# Designing a Minibinder Against a Bacterial GNAT-Family Acetyltransferase

The target is a bacterial acetyltransferase of the GNAT family, enzymes that transfer an acetyl group from acetyl-CoA to a substrate. The sequence may be one domain of a longer protein. The binder is a 66-residue minibinder.

Target sequence: MTEGITIRRATTEDIPNIQTLQQASSLISIENEQEKAKEGYITWTPTREALIKIMEFIGIICATDTNGKVIGYEIPAPLELTREDETFKASLATLNDLEHEGIKITGPTSINVGQIAIDREFKGNGIAEQMHAAFIDMIRDRYKLIFTGIATDNPRSTNLAKKIGLKEISRFERWILLAQIIT

Starting binder sequence: MSFKDMSDDEKEELAEEIEDKIREIQAEAGGDGDDGDDFDFFYFFLLQIALAFVRKQLRESRRRRR

Structure prediction before any mutation:
């Protein structure tokens, strides 16, 4: 365990700190105005209410320094929280043609890793791996597979996903689909 | 009805529905007024991944018919 860093489940008191780190991470990722206009621009910064729903459904992992400041987090995006919208359901069903070790990517025992972020000053210290180990412990009783999609022009996130144990299983257009079996 | 059993025309129609949903979410985010549904934005990137996958499958289906 990294000295002075605590890996734990987040509580509702952590939400303002998580959202601060989300804003910092999001702004750094999208600096080019032409890229924003050309690709469209949506920043995934869930509300307090959405974060509470995720915490109540399964949980959120955070890393804190000795002062309790959130310096990292890992937030799941459980498919069970998808709205009852036929387009969302149909979209997710298209990915069920894809399997990893016999488990359908969007099947009933699969969970999406929505976001993982670490404060820039704490990167390279093994914190991502420790958060992900705790994340797996949090979800292993309910899920057999983690999956995520990462844009091909985001090698930093792709390298992080591979470092914590995800494997590339498919690639199409601008997207890399990665998965990990939970034992 | 699974995706693999859909015809090319049905897959094309699904791609259009996904595109329309993406545009709807983007319009809500970019306009003045209320925020969109949090879970719509929460899964926005999954819609983009699904669209890319449907388009890849259509391209492969067209090649197989040649």

Every structure and every outcome below is a computer prediction; none has been tested in the laboratory.

The modelled site combines a helical stretch of the target, roughly Glu86 to Asp97, with strand residues such as Phe147, Phe172 and Trp175. Much of it is nonpolar, but Lys53, Arg83, Asp85 and Glu173 add charge. In the starting design, the binder's second helix supplies most of the contacts. Its Ile49 meets target Leu95, Phe172 and Trp175, while its Ala50 lies against Ser91. Lys21, on the binder's first helix, forms a salt bridge with target Asp85, and Phe3, in the opening loop, touches Thr94.

## 1. Lys4Glu/Ile49Glu/Ala50Met

This triple mutation is expected to reduce affinity greatly, so the starting design remains the best design so far. Before the change, binder Ile49 fills a nonpolar spot between target Leu95, Phe172 and Trp175, Ala50 sits on Ser91, and Lys4 is only loosely near Asp97. Afterwards the model cannot settle on a binding arrangement, leaving no new contacts to interpret. A likely contributor is the negative charge that Glu49 would bring to a nonpolar area, though the three mutations cannot be separated.

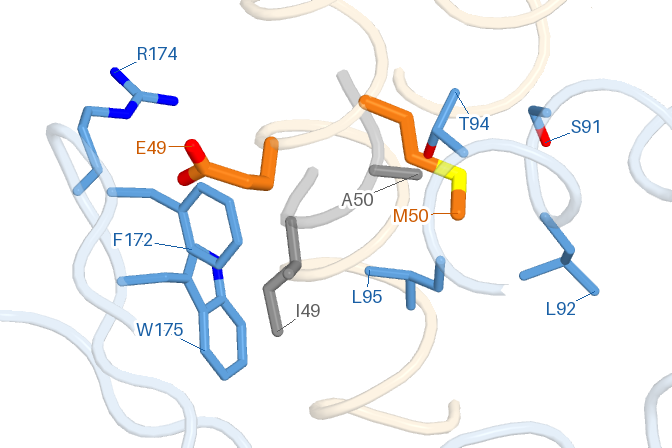
Ile49Glu and Ala50Met, drawn with target residues including Ser91, Leu95, Phe172 and Trp175. Here and below, any dashes link polar atoms that lie close in one sampled model; the discussion ignores those that don't recur across predictions.

## 2. Leu47Arg/Ala50Pro

The pair is expected to reduce affinity, and the starting design stays in place. Binder Leu47 originally rests on target Phe88. Arg47 keeps that contact and adds a salt bridge with Asp85, while Pro50 touches Ser91 and Leu95. But Lys21 loses its own salt bridge with Asp85, and Ile49 loses Leu95. The new charge pair may therefore replace an existing one rather than add to it. Which mutation does more harm is unclear.

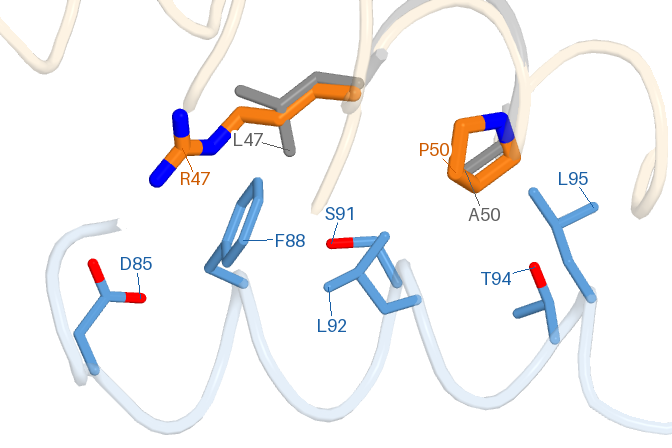
Ala50Pro and Leu47Arg, drawn with target residues including Asp85, Phe88, Ser91 and Leu95.

## 3. Leu46Arg

This single mutation is expected to reduce affinity; the starting design is still the best design so far. Leu46, on the binder's second helix, lies against target Phe147. Arg46 turns up against Leu79 and Phe88 instead. Elsewhere, binder Glu17 gains a hydrogen bond to Thr87, and Phe42 and Ile49 pick up Gly114 and Leu177. These gains do not rescue the design, probably because Arg46 places a positive charge among nonpolar side chains with no acidic partner.

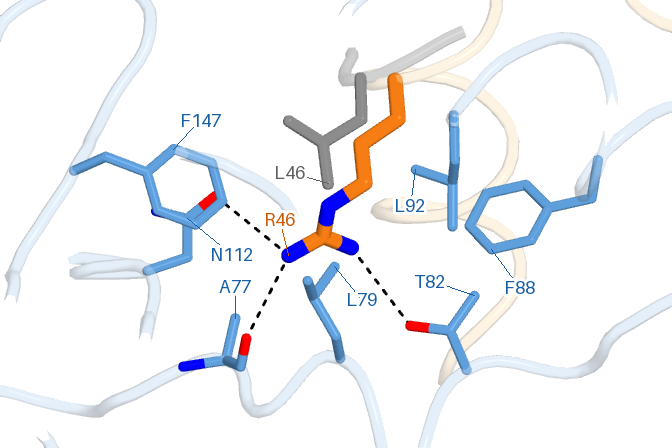
Leu46Arg, drawn with target residues including Leu79, Phe88 and Phe147.

## 4. Asp37Ser/Ala52Lys

Little change in affinity is expected, and the starting design is kept. Position 37 has no steady contact with the target before or after. Binder Ala52 touches Phe172 and Glu173; Lys52 keeps both and adds a salt bridge with Glu173. The backbone of Asp38 also gains a hydrogen bond to Trp44. Against this, Phe39 loses Lys53 and Ile49 loses Trp175, so the favorable charge pairing may be offset by lost packing.

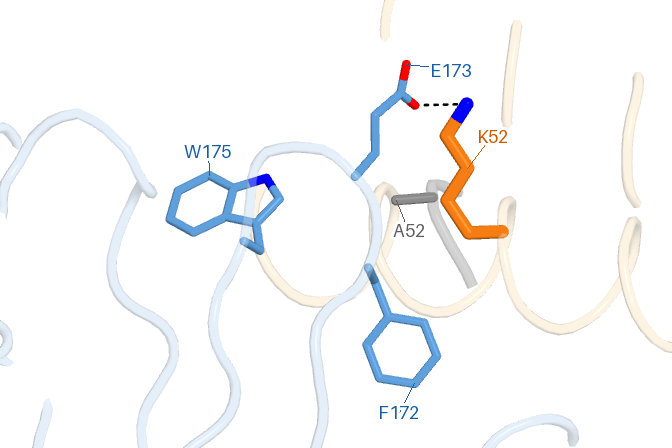
Ala52Lys, drawn with target residues Phe172, Glu173 and Trp175.

## 5. Lys4Gly/Ala50Arg

A large reduction in affinity is expected from this pair, so the starting design is retained. Ala50 is a small residue facing target Ser91, and Lys4 is no more than a loose neighbor of Asp97. With Gly4 and Arg50 in place, the model again finds no dependable placement for the binder. The size of Arg50 is a plausible problem where alanine fits closely, but the loss of Lys4 could also contribute.

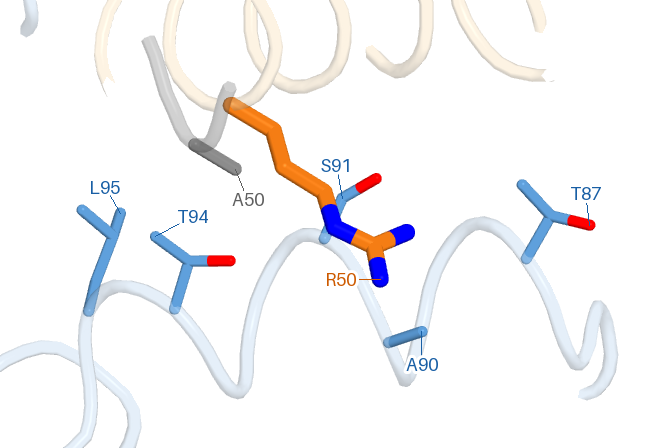
Ala50Arg, drawn with target residues including Thr87, Ala90, Ser91 and Leu95.

## 6. Asp37Ser/Phe42Leu/Tyr43Trp

Affinity is expected to stay about the same, and the starting design is not replaced. Binder Phe42 touches target Trp44 and Ala77; Leu42 keeps only Ala77. Tyr43 lies against Thr82 and Phe88, and Trp43 retains both while reaching Arg83. Ser37 comes only marginally near Arg83, and Ile25 gains Phe88. The larger aromatic surface at 43 may compensate for the smaller side chain at 42.

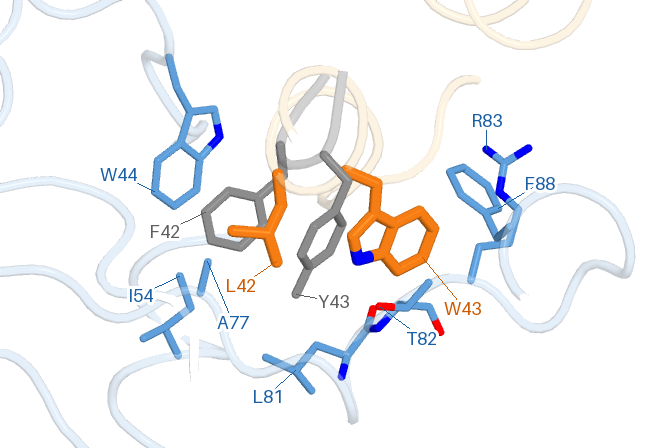
Tyr43Trp and Phe42Leu, drawn with target residues including Trp44, Ala77, Thr82, Arg83 and Phe88.

## 7. Phe45Tyr

This mutation is expected to enhance affinity, and it becomes part of the best design so far. Phe45, on the binder's second helix, rests on target Trp175. Tyr45 keeps that aromatic contact, also touches Gly149, and its side chain hydrogen-bonds to the Gly149 backbone. Because nothing else is mutated, the predicted gain belongs to this substitution. The likely reason is that tyrosine adds a polar group without giving up the aromatic ring.

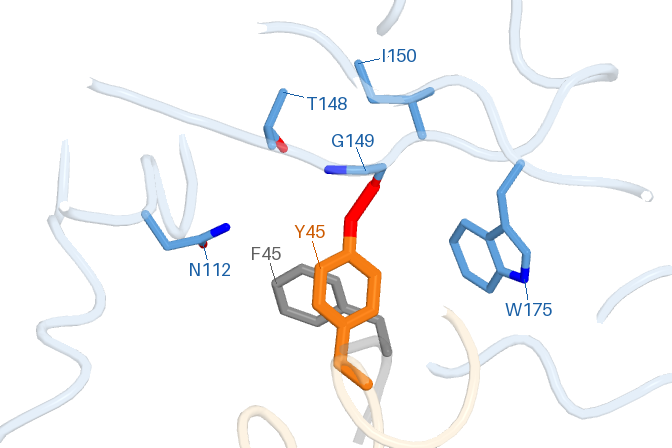
Phe45Tyr, drawn with target residues including Thr148, Gly149 and Trp175.

## 8. Phe3Tyr/Asp38Arg/Tyr45His

No clear change in affinity is expected, so the design carrying Tyr45 remains the best design so far. Tyr3 keeps target Thr94 and Asp97 and adds Ala93. His45 still hydrogen-bonds to the Gly149 backbone and touches Trp175, but no longer rests on Gly149. The larger shift is at 38: Asp38 has hydrogen bonds to Trp44 and Thr47, whereas Arg38 is left with only slight contact with Leu81 and Thr82. The contacts do not explain why so much loss costs so little.

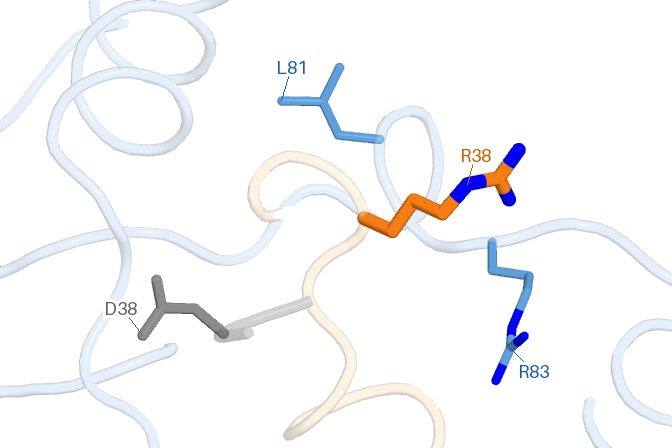
Asp38Arg, with the old binder laid onto the new pose and target residues Leu81 and Arg83 drawn.

## 9. Lys21Arg/Ala52Gly

Affinity is expected to hold roughly steady, and the best design so far is unchanged. Arg21 preserves the salt bridge with target Asp85 and the contact with Thr87, although it also sits near the like-charged Arg83. Gly52 has only weak contact with Phe172 and Glu173, which Ala52 touched more firmly. Keeping a positive charge opposite Asp85 may help the design tolerate the pair.

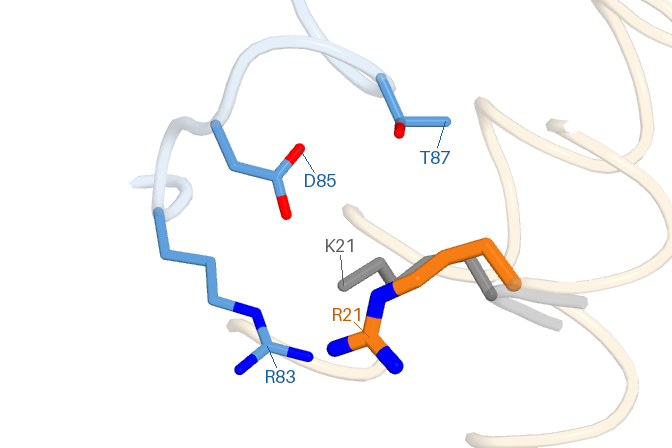
Lys21Arg, drawn with target residues Arg83, Asp85 and Thr87.

## 10. Phe39Leu/Ile49Gly

The pair is expected to reduce affinity, and neither mutation is carried forward. Binder Phe39 lies across target Ala50, Lys53, Ile54 and Leu81; Leu39 has only faint contact with three of them and none with Ile54. Gly49 likewise retains just a weak hold on Leu95, Phe172 and Trp175. Tyr43 also loses its hydrogen bond to Asp85. The simplest inference is that too much nonpolar side chain has been removed, with the blame unresolved between the two positions.

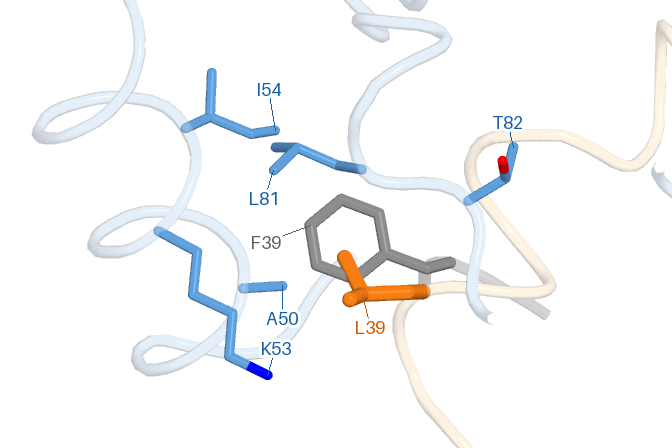
Phe39Leu, drawn with target residues Ala50, Lys53, Ile54, Leu81 and Thr82.

## 11. Asp40Tyr

Affinity is expected to remain about level, and the best design so far keeps Asp40. That residue forms a salt bridge with target Arg83, while Tyr40 has no steady contact. Nearby, binder Asp38 gives up its contacts with Thr47 and forms a salt bridge with Lys53. This new charge pair may partly make up for the one lost at position 40.

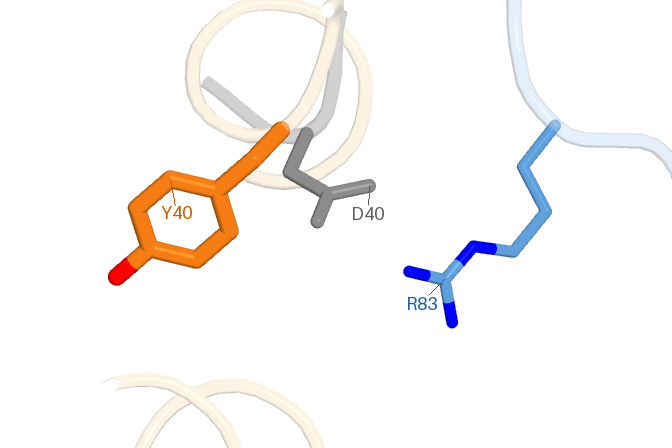
Asp40Tyr, drawn with target residue Arg83.

## 12. Lys21His/Ala52Trp

This combination is expected to reduce affinity and is not kept. His21 is left with only slight contact with target Asp85, losing both the salt bridge and the contact with Thr87. Trp52 touches the same Phe172 and Glu173 as Ala52 did. Tyr45 gains a hydrogen bond to Asn112, but Phe3 and the backbone of Lys4 lose their contacts with Asp97. The missing charge pair at Asp85 is a reasonable suspect, though the bulk of Trp52 may matter too.

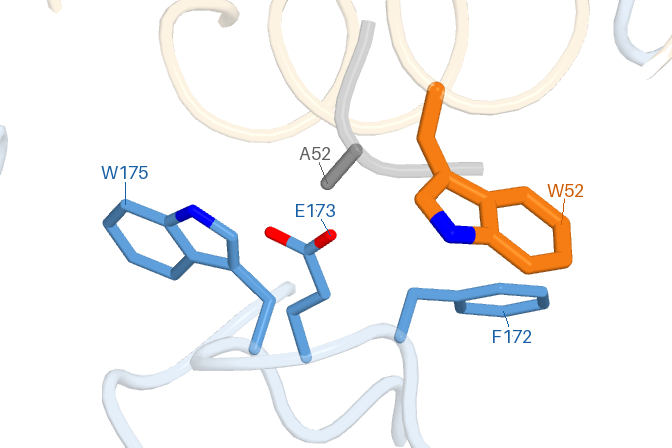
Ala52Trp, drawn with target residues Phe172, Glu173 and Trp175.

## 13. Asp38Glu/Phe41Leu

Essentially unchanged affinity is expected, leaving the best design so far as it was. Glu38 exchanges Asp38's hydrogen bonds to target Trp44 and Thr47 for a salt bridge with Lys53, and also lies near Glu49 and Ala50. Leu41 keeps Trp44 but loses Ile42. The retained negative charge at 38 finds a new partner, which may balance the lost hydrogen bonds.

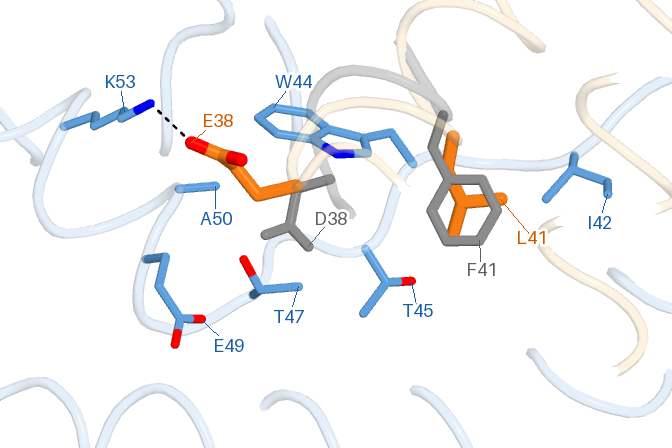
Asp38Glu and Phe41Leu, drawn with target residues including Ile42, Trp44, Thr47 and Lys53.

## 14. Phe41Gln/Leu46Ile

The pair is expected to enhance affinity, and both mutations join Tyr45 in the best design so far. Gln41 still touches target Trp44 but gives up Ile42. Ile46 keeps Phe88 and Phe147 and adds Leu79. Binder Arg55 gains a salt bridge with Glu173, while the Lys4 backbone loses its hydrogen bond to Asp97. The extra nonpolar contact at 46 may help, but the prediction does not divide credit between the mutations.

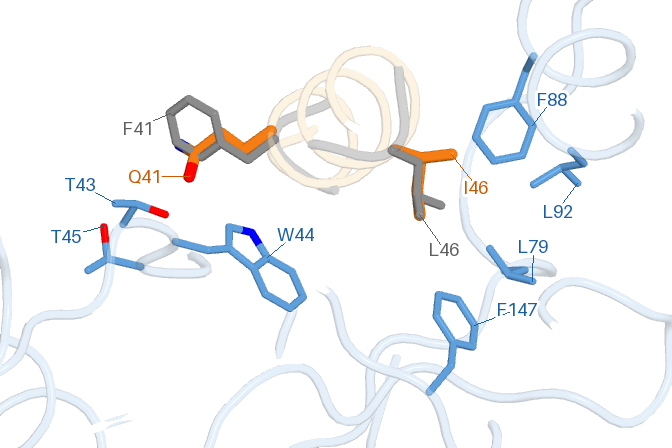
Leu46Ile and Phe41Gln, drawn with target residues including Trp44, Leu79, Phe88 and Phe147.

## 15. Phe42Ile/Phe53Leu/Lys56His

This triple mutation is expected to enhance affinity, and all three changes are carried forward. Ile42 keeps target Ala77 and Leu79, exchanging Asn112 for Thr82. Leu53 keeps Thr94, Leu95, Leu98 and Phe172 but releases Asp97. His56 retains Phe172 and adds Glu173, while Arg55 loses its salt bridge there. Ile46 and Ile49 also gain Leu95 and Leu177. The smaller nonpolar side chains may suit this surface, but their separate effects are unknown.

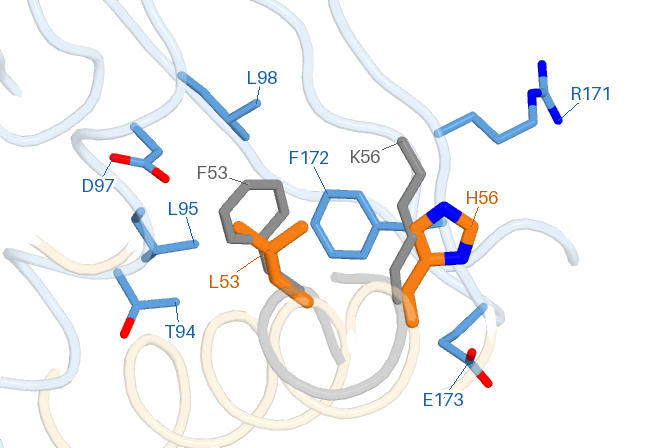
Phe53Leu and Lys56His, drawn with target residues including Thr94, Leu95, Leu98, Phe172 and Glu173.

## The resulting design

The last design is the best overall. It carries Phe41Gln, Phe42Ile, Phe45Tyr, Leu46Ile, Phe53Leu and Lys56His, and is expected to bind far more strongly than the starting design.

Final binder sequence: MSFKDMSDDEKEELAEEIEDKIREIQAEAGGDGDDGDDFDQIYFYILQIALALVRHQLRESRRRRR

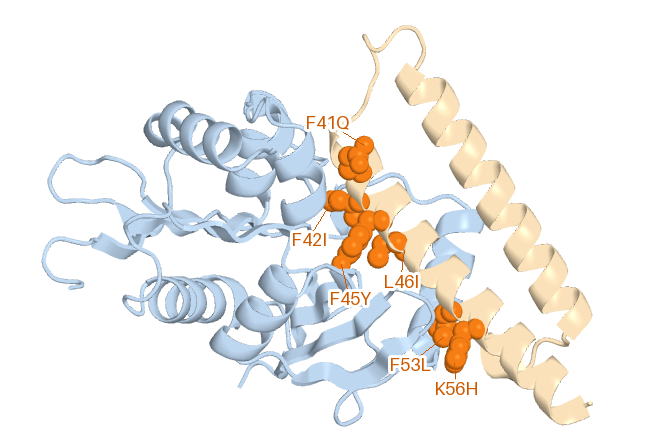
The whole final complex, with the target in pale blue, the binder in pale orange, and side chains that differ from the start as orange spheres.

## What this target wants from a binder

The predictions favor a nonpolar core on the binder's second helix. Position 46 wants an aliphatic side chain: arginine alone is unfavorable, while isoleucine appears in an improved pair. Isoleucine at 49 meets target Leu95, Phe172, Trp175 and Leu177; glutamate and glycine there both accompany losses, though never alone. Keep alanine at 50, since methionine, arginine and proline all occur in weaker designs, again with other mutations. Isoleucine at 42 and leucine at 53 belong to a favorable combination.

At 45, tyrosine is the clearest lesson, pairing aromatic contact with a hydrogen bond near Gly149. At 21, keep a positive charge facing Asp85; arginine is tolerated, whereas histidine appears in a weaker pair. Position 52 accepts lysine or glycine without a clear change, but tryptophan is a risk.

Polar contacts at 38 and 40 look more forgiving, as several replacements leave predicted affinity about the same. Above all, avoid placing unpaired charge in the nonpolar core, or trading away its packing for a single new salt bridge.